The target is 7,8-dihydroneopterin aldolase from Cyanophyceae: MDILHVKGIRGYGYTGYFDAEQSLGQWFEVDLTFWLDLSVAGKSDDLDDTLDYGQAATITQEIIKTSKFKMVERLADAIATAMLDLDPVDKVKVCLTKCQPPIPEFEGEIQLEIVRSRS

The starting binder is a nanobody (VHH), numbered sequentially rather than by an antibody scheme: QVQLVESGGGLVQPGGSLRLSCAASGFTFSEYTFNWYRQVPGQGLEWVTSIYTLGAALYADSVKGRFTVSRDNPKSTVSLQMNSLKPEDTGVYYCMAIYVEDPDEEHWGQGTQVTVSS

Predicted complex (target, then binder):
């Protein structure tokens, strides 16, 4: 099982529980890890045999920017669901980061990591 | 000006099907994410489904496996196929569009009534 990473997908989004998060928004960063079989594309040299990672990044950015969920867990699950619809993805890990969480005197990040598979 | 017009609502028996349509005009259809919401009697608005610019779709748990959203960019329409309808699906269904580059701007249709009753 081969692995492909798409890292550093940034989007300004409005998912969050607090009113300020929903009205003012914040930056999110997503790293995607895909488990898939790359052996066909490695032999055929055919773009139709591999993951379109440009599409993966574009869809992820759109979901961040246009979704208005209350929970970051729901946002991460939405991204994972959309990624699993892409060929030839078997399994995806979504690492979603709130880059500047609204926590007083906290200058770190909050990061959620989920793994989902085709059923 | 952006305009969304829903159609296809009506009265149907439990277990039946309806197909809703949302006709869009006044903007570049392909640059918008579309959503269906419903207003259930006595409740607030409930998110039903989203369809993104490249065709990826998400569904509320209550409708997964029964509802299918699709978009036809050349015709500037979004469709919602509703199968295995239940009385709980009764409500006013709204189409909503969000411009991907300015998601503060929500555009709503007038709604179409769906009634699932014996």
């Amino acid at each position: 099982m081969d692995i492909l990473h798409v890292k550093g997908i940034r989007g300004y989004g409005y998912t969050g529980y607090f009113d300020a998060e929903q009205s003012l928004g914040q930056w999110f960063e997503v790293d995607l890890t895909f488990w898939l079989d790359l052996s066909v594309a490695g032999k055929s040299d055919d773009l139709d045999d591999t993951l379109d990672y440009g599409q993966a990044a574009t869809i992820t950015q759109e979901i961040i920017k246009t979704s208005k969920f209350k929970m970051v867990e729901r946002l991460a699950d939405a991204i994972a669901t959309a990624m699993l619809d892409l060929d030839p993805v078997d399994k995806v890990k979504v690492c979603l980061t709130k880059c500047q969480p609204p926590i007083p005197e906290f200058e770190g990040e909050i990061q959620l990591e989920i793994v989902r598979s085709r059923s | 000006q952006v305009q969304l017009v829903e159609s296809g609502g009506g009265l149907v028996q439990p277990g039946g099907s309806l197909r809703l349509s949302c006709a869009a005009s006044g903007f570049t259809f392909s640059e918008y994410t579309f959503n269906w919401y419903r207003q259930v009697p006595g409740q607030g608005l409930e998110w039903v489904t989203s369809i993104y610019t490249l065709g990826a779709a998400l569904y509320a748990d209550s409708v997964k496996g029964r509802f299918t959203v699709s978009r036809d960019n050349p015709k500037s329409t979004v469709s919602l196929q509703m199968n295995s309808l239940k009385p709980e699906d009764t409500g006013v269904y709204y189409c909503m569009a969000i411009y991907v580059e300015d998601p503060d701007e929500e555009h709503w249709g007038q709604g179409t009534q769906v009634t699932v009753s014996s």

The site is mostly helical. Binder T33 in CDR1 and T53 in CDR2 hydrogen-bond to target E62, while other CDR2 side chains cover a largely nonpolar patch including target I59, I63 and A78. CDR3 reaches target Y14, K65, T66 and K68. All structures and binding effects described here are computed, not measured.

## Variant 1: positions 33 and 54

With T to G at position 33 and L to F at position 54, the nanobody is predicted to bind far worse. No reliable pose emerges. Glycine cannot reproduce threonine's hydrogen bond to target E62 or its packing on T66, a possible cause. The starting design stays.

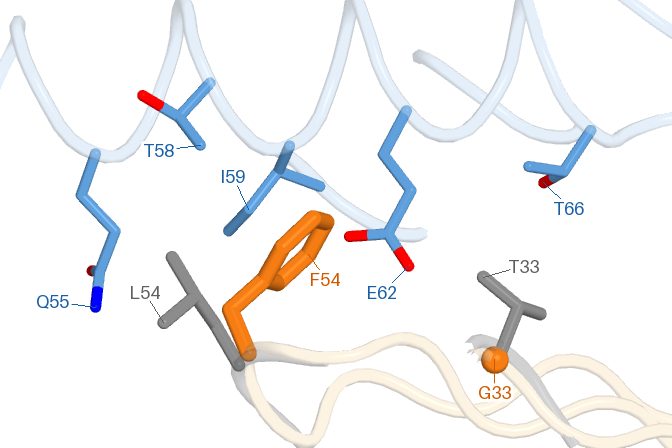
Mutations at 33 and 54 overlaid on the earlier pose near target I59, E62 and T66, with old side chains gray, new ones orange and target residues blue. The close-ups each come from a single predicted structure, whose polar contacts are dashed; a bond that most other predictions lack is treated as absent in the text.

## Variant 2: positions 54 and 104

L to F at position 54, now with D to R at position 104, is favored by the calculation. Binder F54 keeps only target T58 of leucine's partners, but R104 lies against target Y14, which aspartate hardly reaches. Arginine's long, cationic side chain may suit that aromatic ring, although its effect is not isolated. Both mutations carry forward.

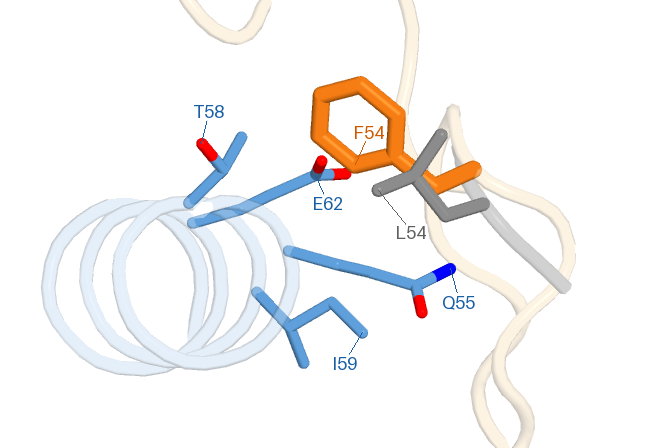
L to F at position 54, beside target Q55, T58, I59 and E62.

## Variant 3: positions 33 and 53

After T to H at position 33 and T to R at position 53, the modelled interface deteriorates. Both threonine hydroxyl bonds to target E62 disappear, leaving the one from binder 53's backbone. Arginine forms no salt bridge in exchange, suggesting that geometry matters more here than opposite charge.

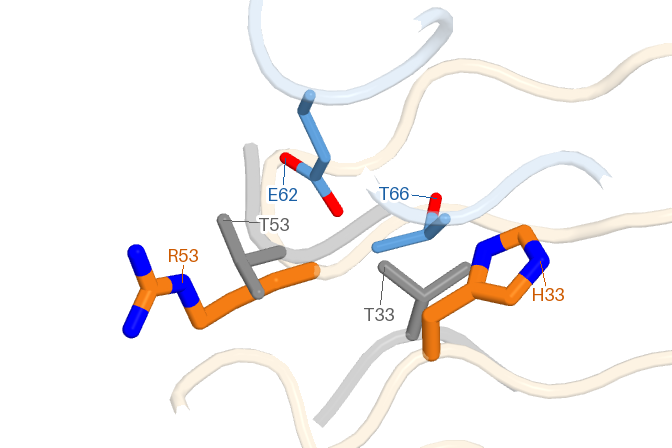
Mutations to H33 and R53, with target E62 and T66.

## Variant 4: positions 52 and 58

Y to V at position 52 plus L to R at position 58 is strongly disfavored, and the binder cannot be placed confidently. Valine may be too small to replace the ring against target E62 and I63, while arginine brings charge to the small, uncharged target residues A78, T81 and A82.

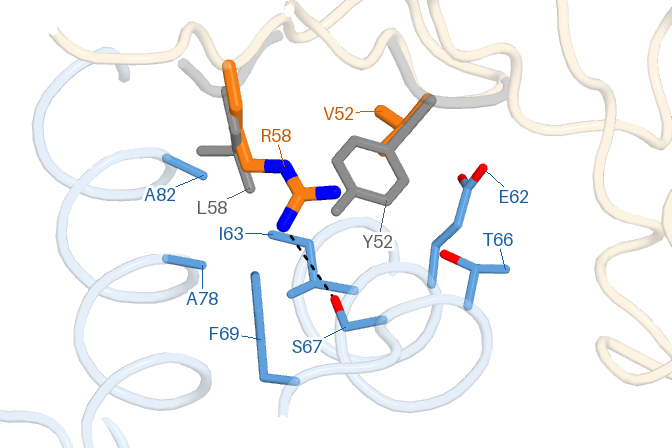
Mutations to V52 and R58, near target I63, S67 and A78.

## Variant 5: positions 54 and 106

Combining F to S at position 54 with E to K at position 106 gives worse predicted binding. Binder S54 touches target I59 instead of T58. The salt bridge to target K68 becomes a pairing of like charges, and binder P103 loses its backbone hydrogen bond to that lysine. Repulsion plausibly unsettles CDR3.

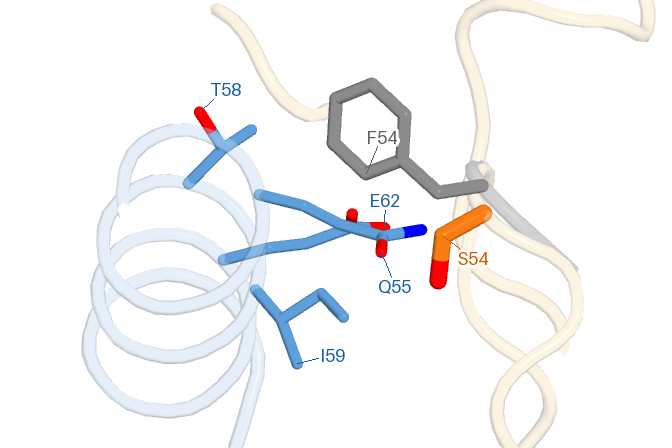
F to S at position 54, beside target T58 and I59.

## Variant 6: positions 101 and 106

E to Q at position 101 and E to D at position 106 leave the prediction about level. Binder E101 only grazes target K65 beforehand, so there is little to lose, and the shorter D106 still bridges to target K68. Neither mutation is kept.

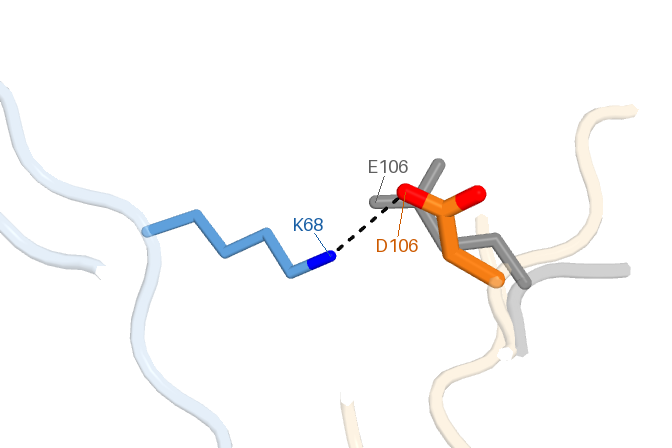
E to D at position 106, with target K68.

## Variant 7: positions 52 and 103

The calculation strongly disfavors Y to F at position 52 with P to L at position 103, and finds no dependable pose. Phenylalanine lacks the hydroxyl that bonds to target S67. Binder P103 ordinarily nestles against target Y14, K65 and T66, with a backbone bond to K68, so leucine could disturb the loop's fit.

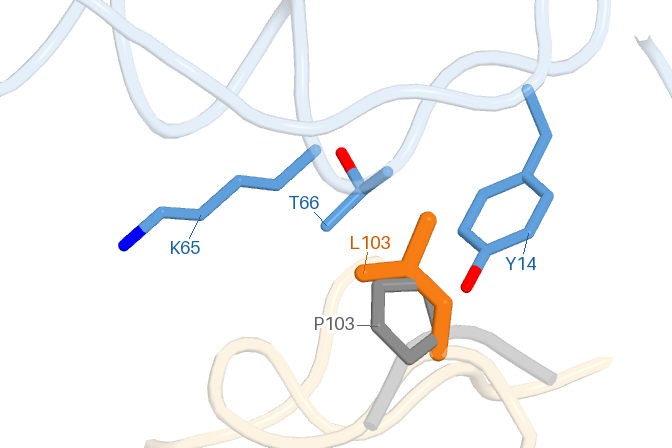
P to L at position 103, among target Y14, K65 and T66.

## Variant 8: positions 52 and 54

With Y to F at position 52 and F to L at position 54, the modelled interface improves. Binder F52 still covers target E62 and I63 without the S67 bond, and the restored L54 touches target T58. Binder W47 loses target R74, so the contacts do not explain the gain. The result does make L103 the likelier problem in variant 7. This is now the best design so far.

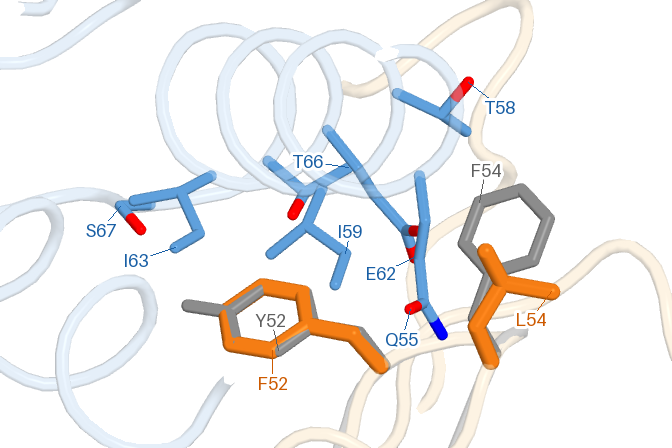
Mutations to F52 and L54, near target T58, E62, I63 and S67.

## Variant 9: positions 52 and 104

F to P at position 52 with R to K at position 104 is predicted to bind worse. Lysine still meets target Y14, but proline gives up target I63. Nearby contacts also shift, with binder A56 moving from target I59 to A82 and binder L58 leaving target T81. Losing the ring probably changes how CDR2 sits.

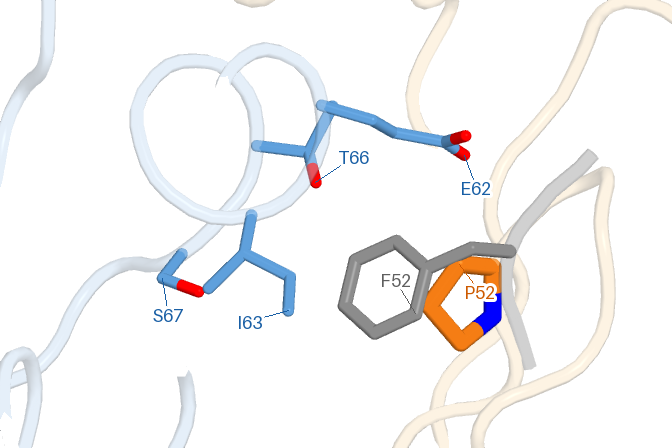
F to P at position 52, beside target E62 and I63.

## Variant 10: positions 33 and 53

Mutating T to N at both positions 33 and 53 makes predicted binding much worse, with no trustworthy pose. Asparagine can donate hydrogen bonds, but its longer, planar amide presumably cannot match the placement of the threonine hydroxyls around target E62.

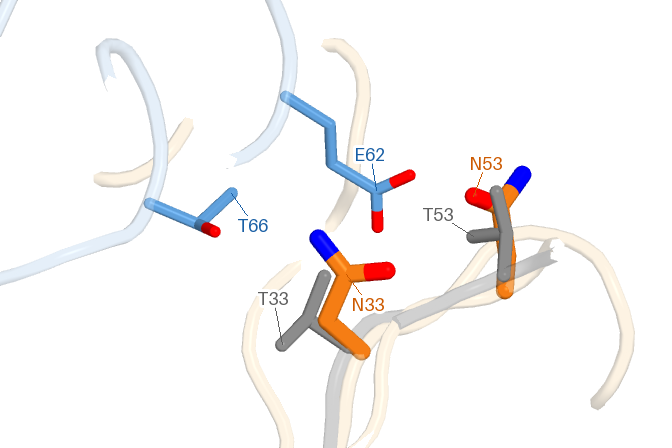
Mutations to N33 and N53 on the earlier pose, with target E62 and T66.

## Variant 11: positions 52 and 103

F to R at position 52 alongside P to L at position 103 is heavily disfavored. The pose is uncertain, but a charge against nonpolar target I63 and the loss of proline's constraint on CDR3 could both contribute.

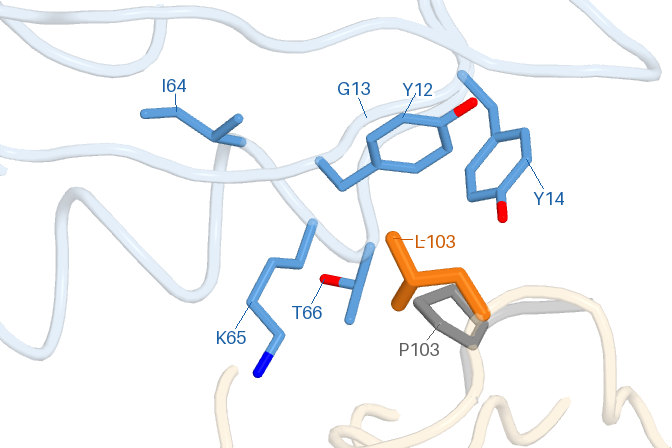
P to L at position 103 on the earlier pose, near target Y14, K65 and T66.

## Variant 12: positions 52 and 103

For F to L at position 52 and P to R at position 103, predicted binding is essentially unchanged. Leucine preserves the packing on target E62 and I63. Arginine lies along target Y14, T66 and K68 and bonds to T66's backbone, but it puts positive charge near K68, and binder E106 loses its salt bridge. These effects may cancel. Proline thus appears replaceable, though neither mutation is adopted.

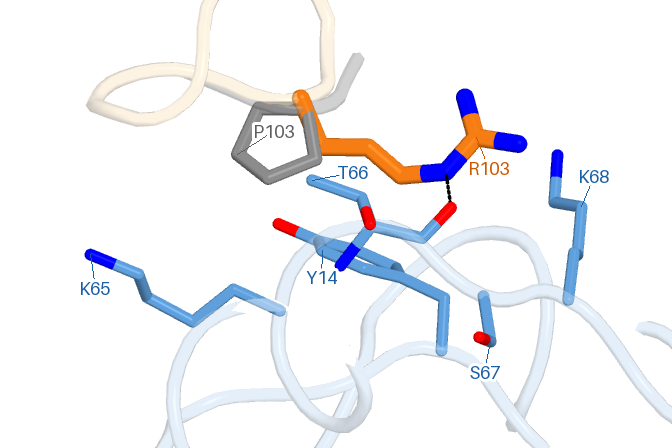
P to R at position 103, with target Y14, T66 and K68.

## Variant 13: positions 33 and 58

T to I at position 33 and L to N at position 58 make the modelled interface deteriorate sharply, leaving no convincing pose. Isoleucine has no hydroxyl for target E62, and asparagine is a polar substitute for leucine against target A78 and T81. Either could be responsible.

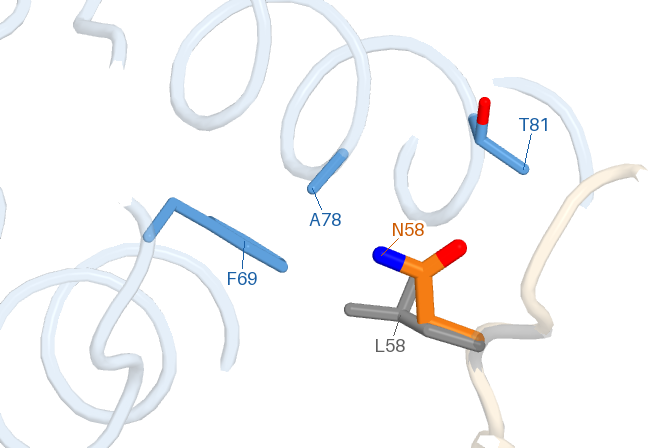
L to N at position 58 on the earlier pose, near target F69, A78 and T81.

## Variant 14: positions 58 and 104

L to I at position 58 with R to K at position 104 is neither favored nor disfavored. Isoleucine keeps target A78 and trades T81 for F69. Lysine stays on target Y14 and adds a bond to the backbone of S23, while binder W47 regains target R74. Extra contacts bring no clear benefit here, and the best design so far stands.

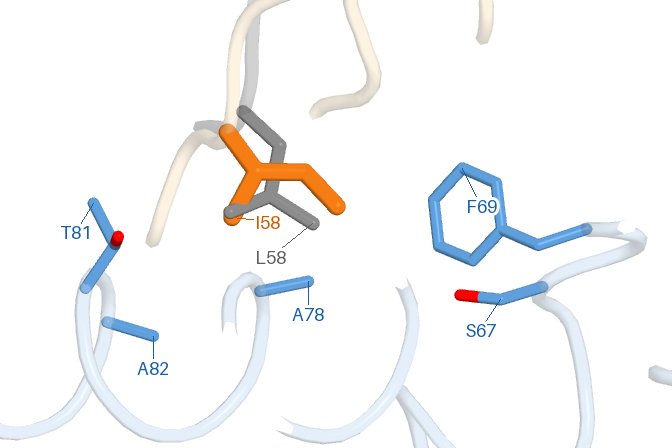
L to I at position 58, among target F69, A78 and T81.

## Variant 15: positions 52 and 101

With F to K at position 52 and E to D at position 101, the binder is predicted to bind far worse, and its placement is unresolved. Lysine probably suits target I63 poorly. Shortening binder E101, which in the best design so far forms a salt bridge with target K65, may also cost something.

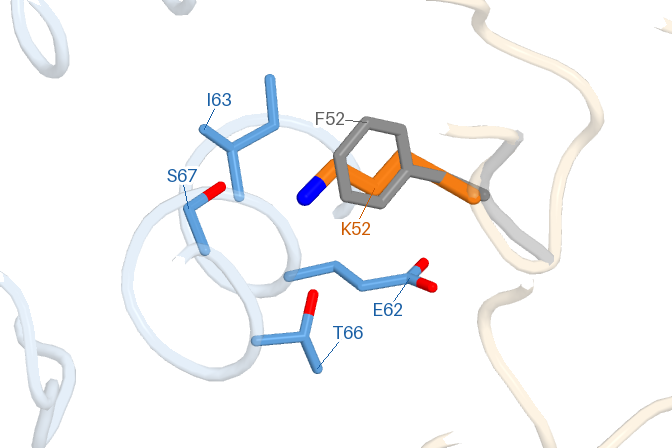
F to K at position 52 on the earlier pose, beside target E62 and I63.

## Variant 16: positions 98 and 103

I to Y at position 98 plus P to L at position 103 is strongly disfavored and yields no reliable pose. Tyrosine may crowd the space where isoleucine meets target T66 and K68. Every variant carrying L103 has fared this badly, though always with a second mutation.

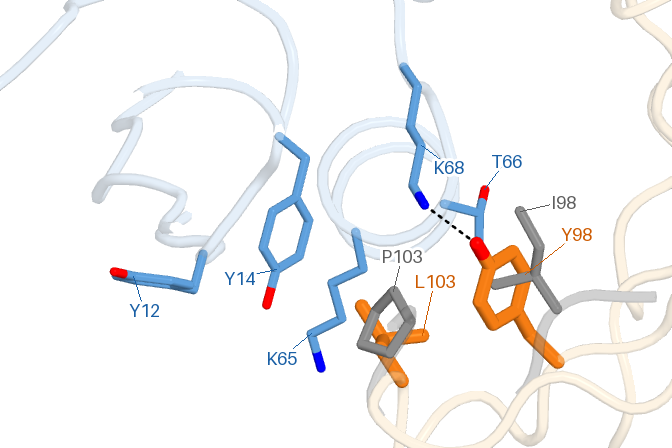
Mutations to Y98 and L103, near target Y14, T66 and K68.

## Variant 17: positions 56 and 58

A to P at position 56 with L to V at position 58 is predicted to bind better, and both are kept. Proline retains the contact with target I59, and valine those with target A78 and T81. Binder L54 now also reaches target I59, and binder W47 returns to target R74. A stiffer loop or a smaller side chain may let CDR2 settle more snugly.

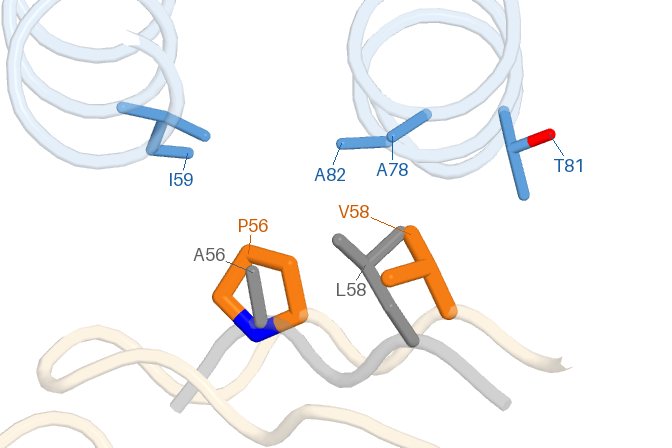
Mutations to P56 and V58, with target I59, A78 and T81.

## What the predictions favor

The best design overall is variant 17: QVQLVESGGGLVQPGGSLRLSCAASGFTFSEYTFNWYRQVPGQGLEWVTSIFTLGPAVYADSVKGRFTVSRDNPKSTVSLQMNSLKPEDTGVYYCMAIYVEDPREEHWGQGTQVTVSS

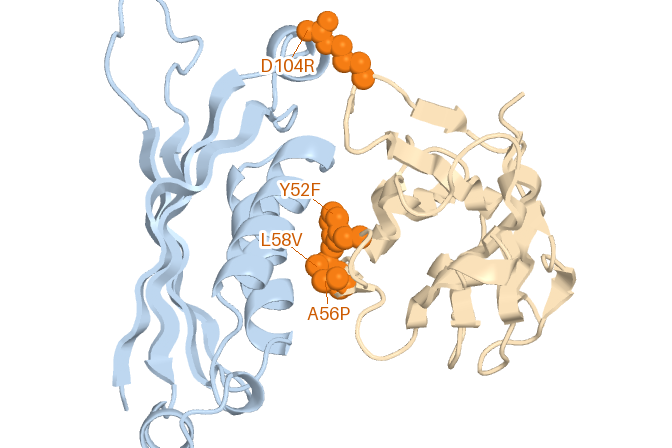
The final complex, with the target pale blue, the binder pale orange and side chains that differ from the start as orange spheres.

With new residues F52, P56, V58 and R104, this design is predicted to bind far better than the start. Because mutations come in pairs, the preferences at single positions are inferences.

The predictions favor threonines at binder 33 and 53, whose hydroxyls hold target E62. Beside them, they favor nonpolar CDR2 side chains: phenylalanine or leucine at 52 over target I63, L54 and P56 against target I59, and an aliphatic residue at 58 on target A78. In the final model, the binder framework adds W47 against target F69 and R74, and a salt bridge from binder K64 to target D77.

In CDR3, the favored arrangement has I98 and V100 on target T66, P103 against target Y14 and K65, a long cationic residue at 104 on target Y14, and an acid at 106 facing target K68. The calculation argues against replacing the two threonines, and against positive charge, valine or proline at 52, polar or charged residues at 58, leucine at 103 and lysine at 106.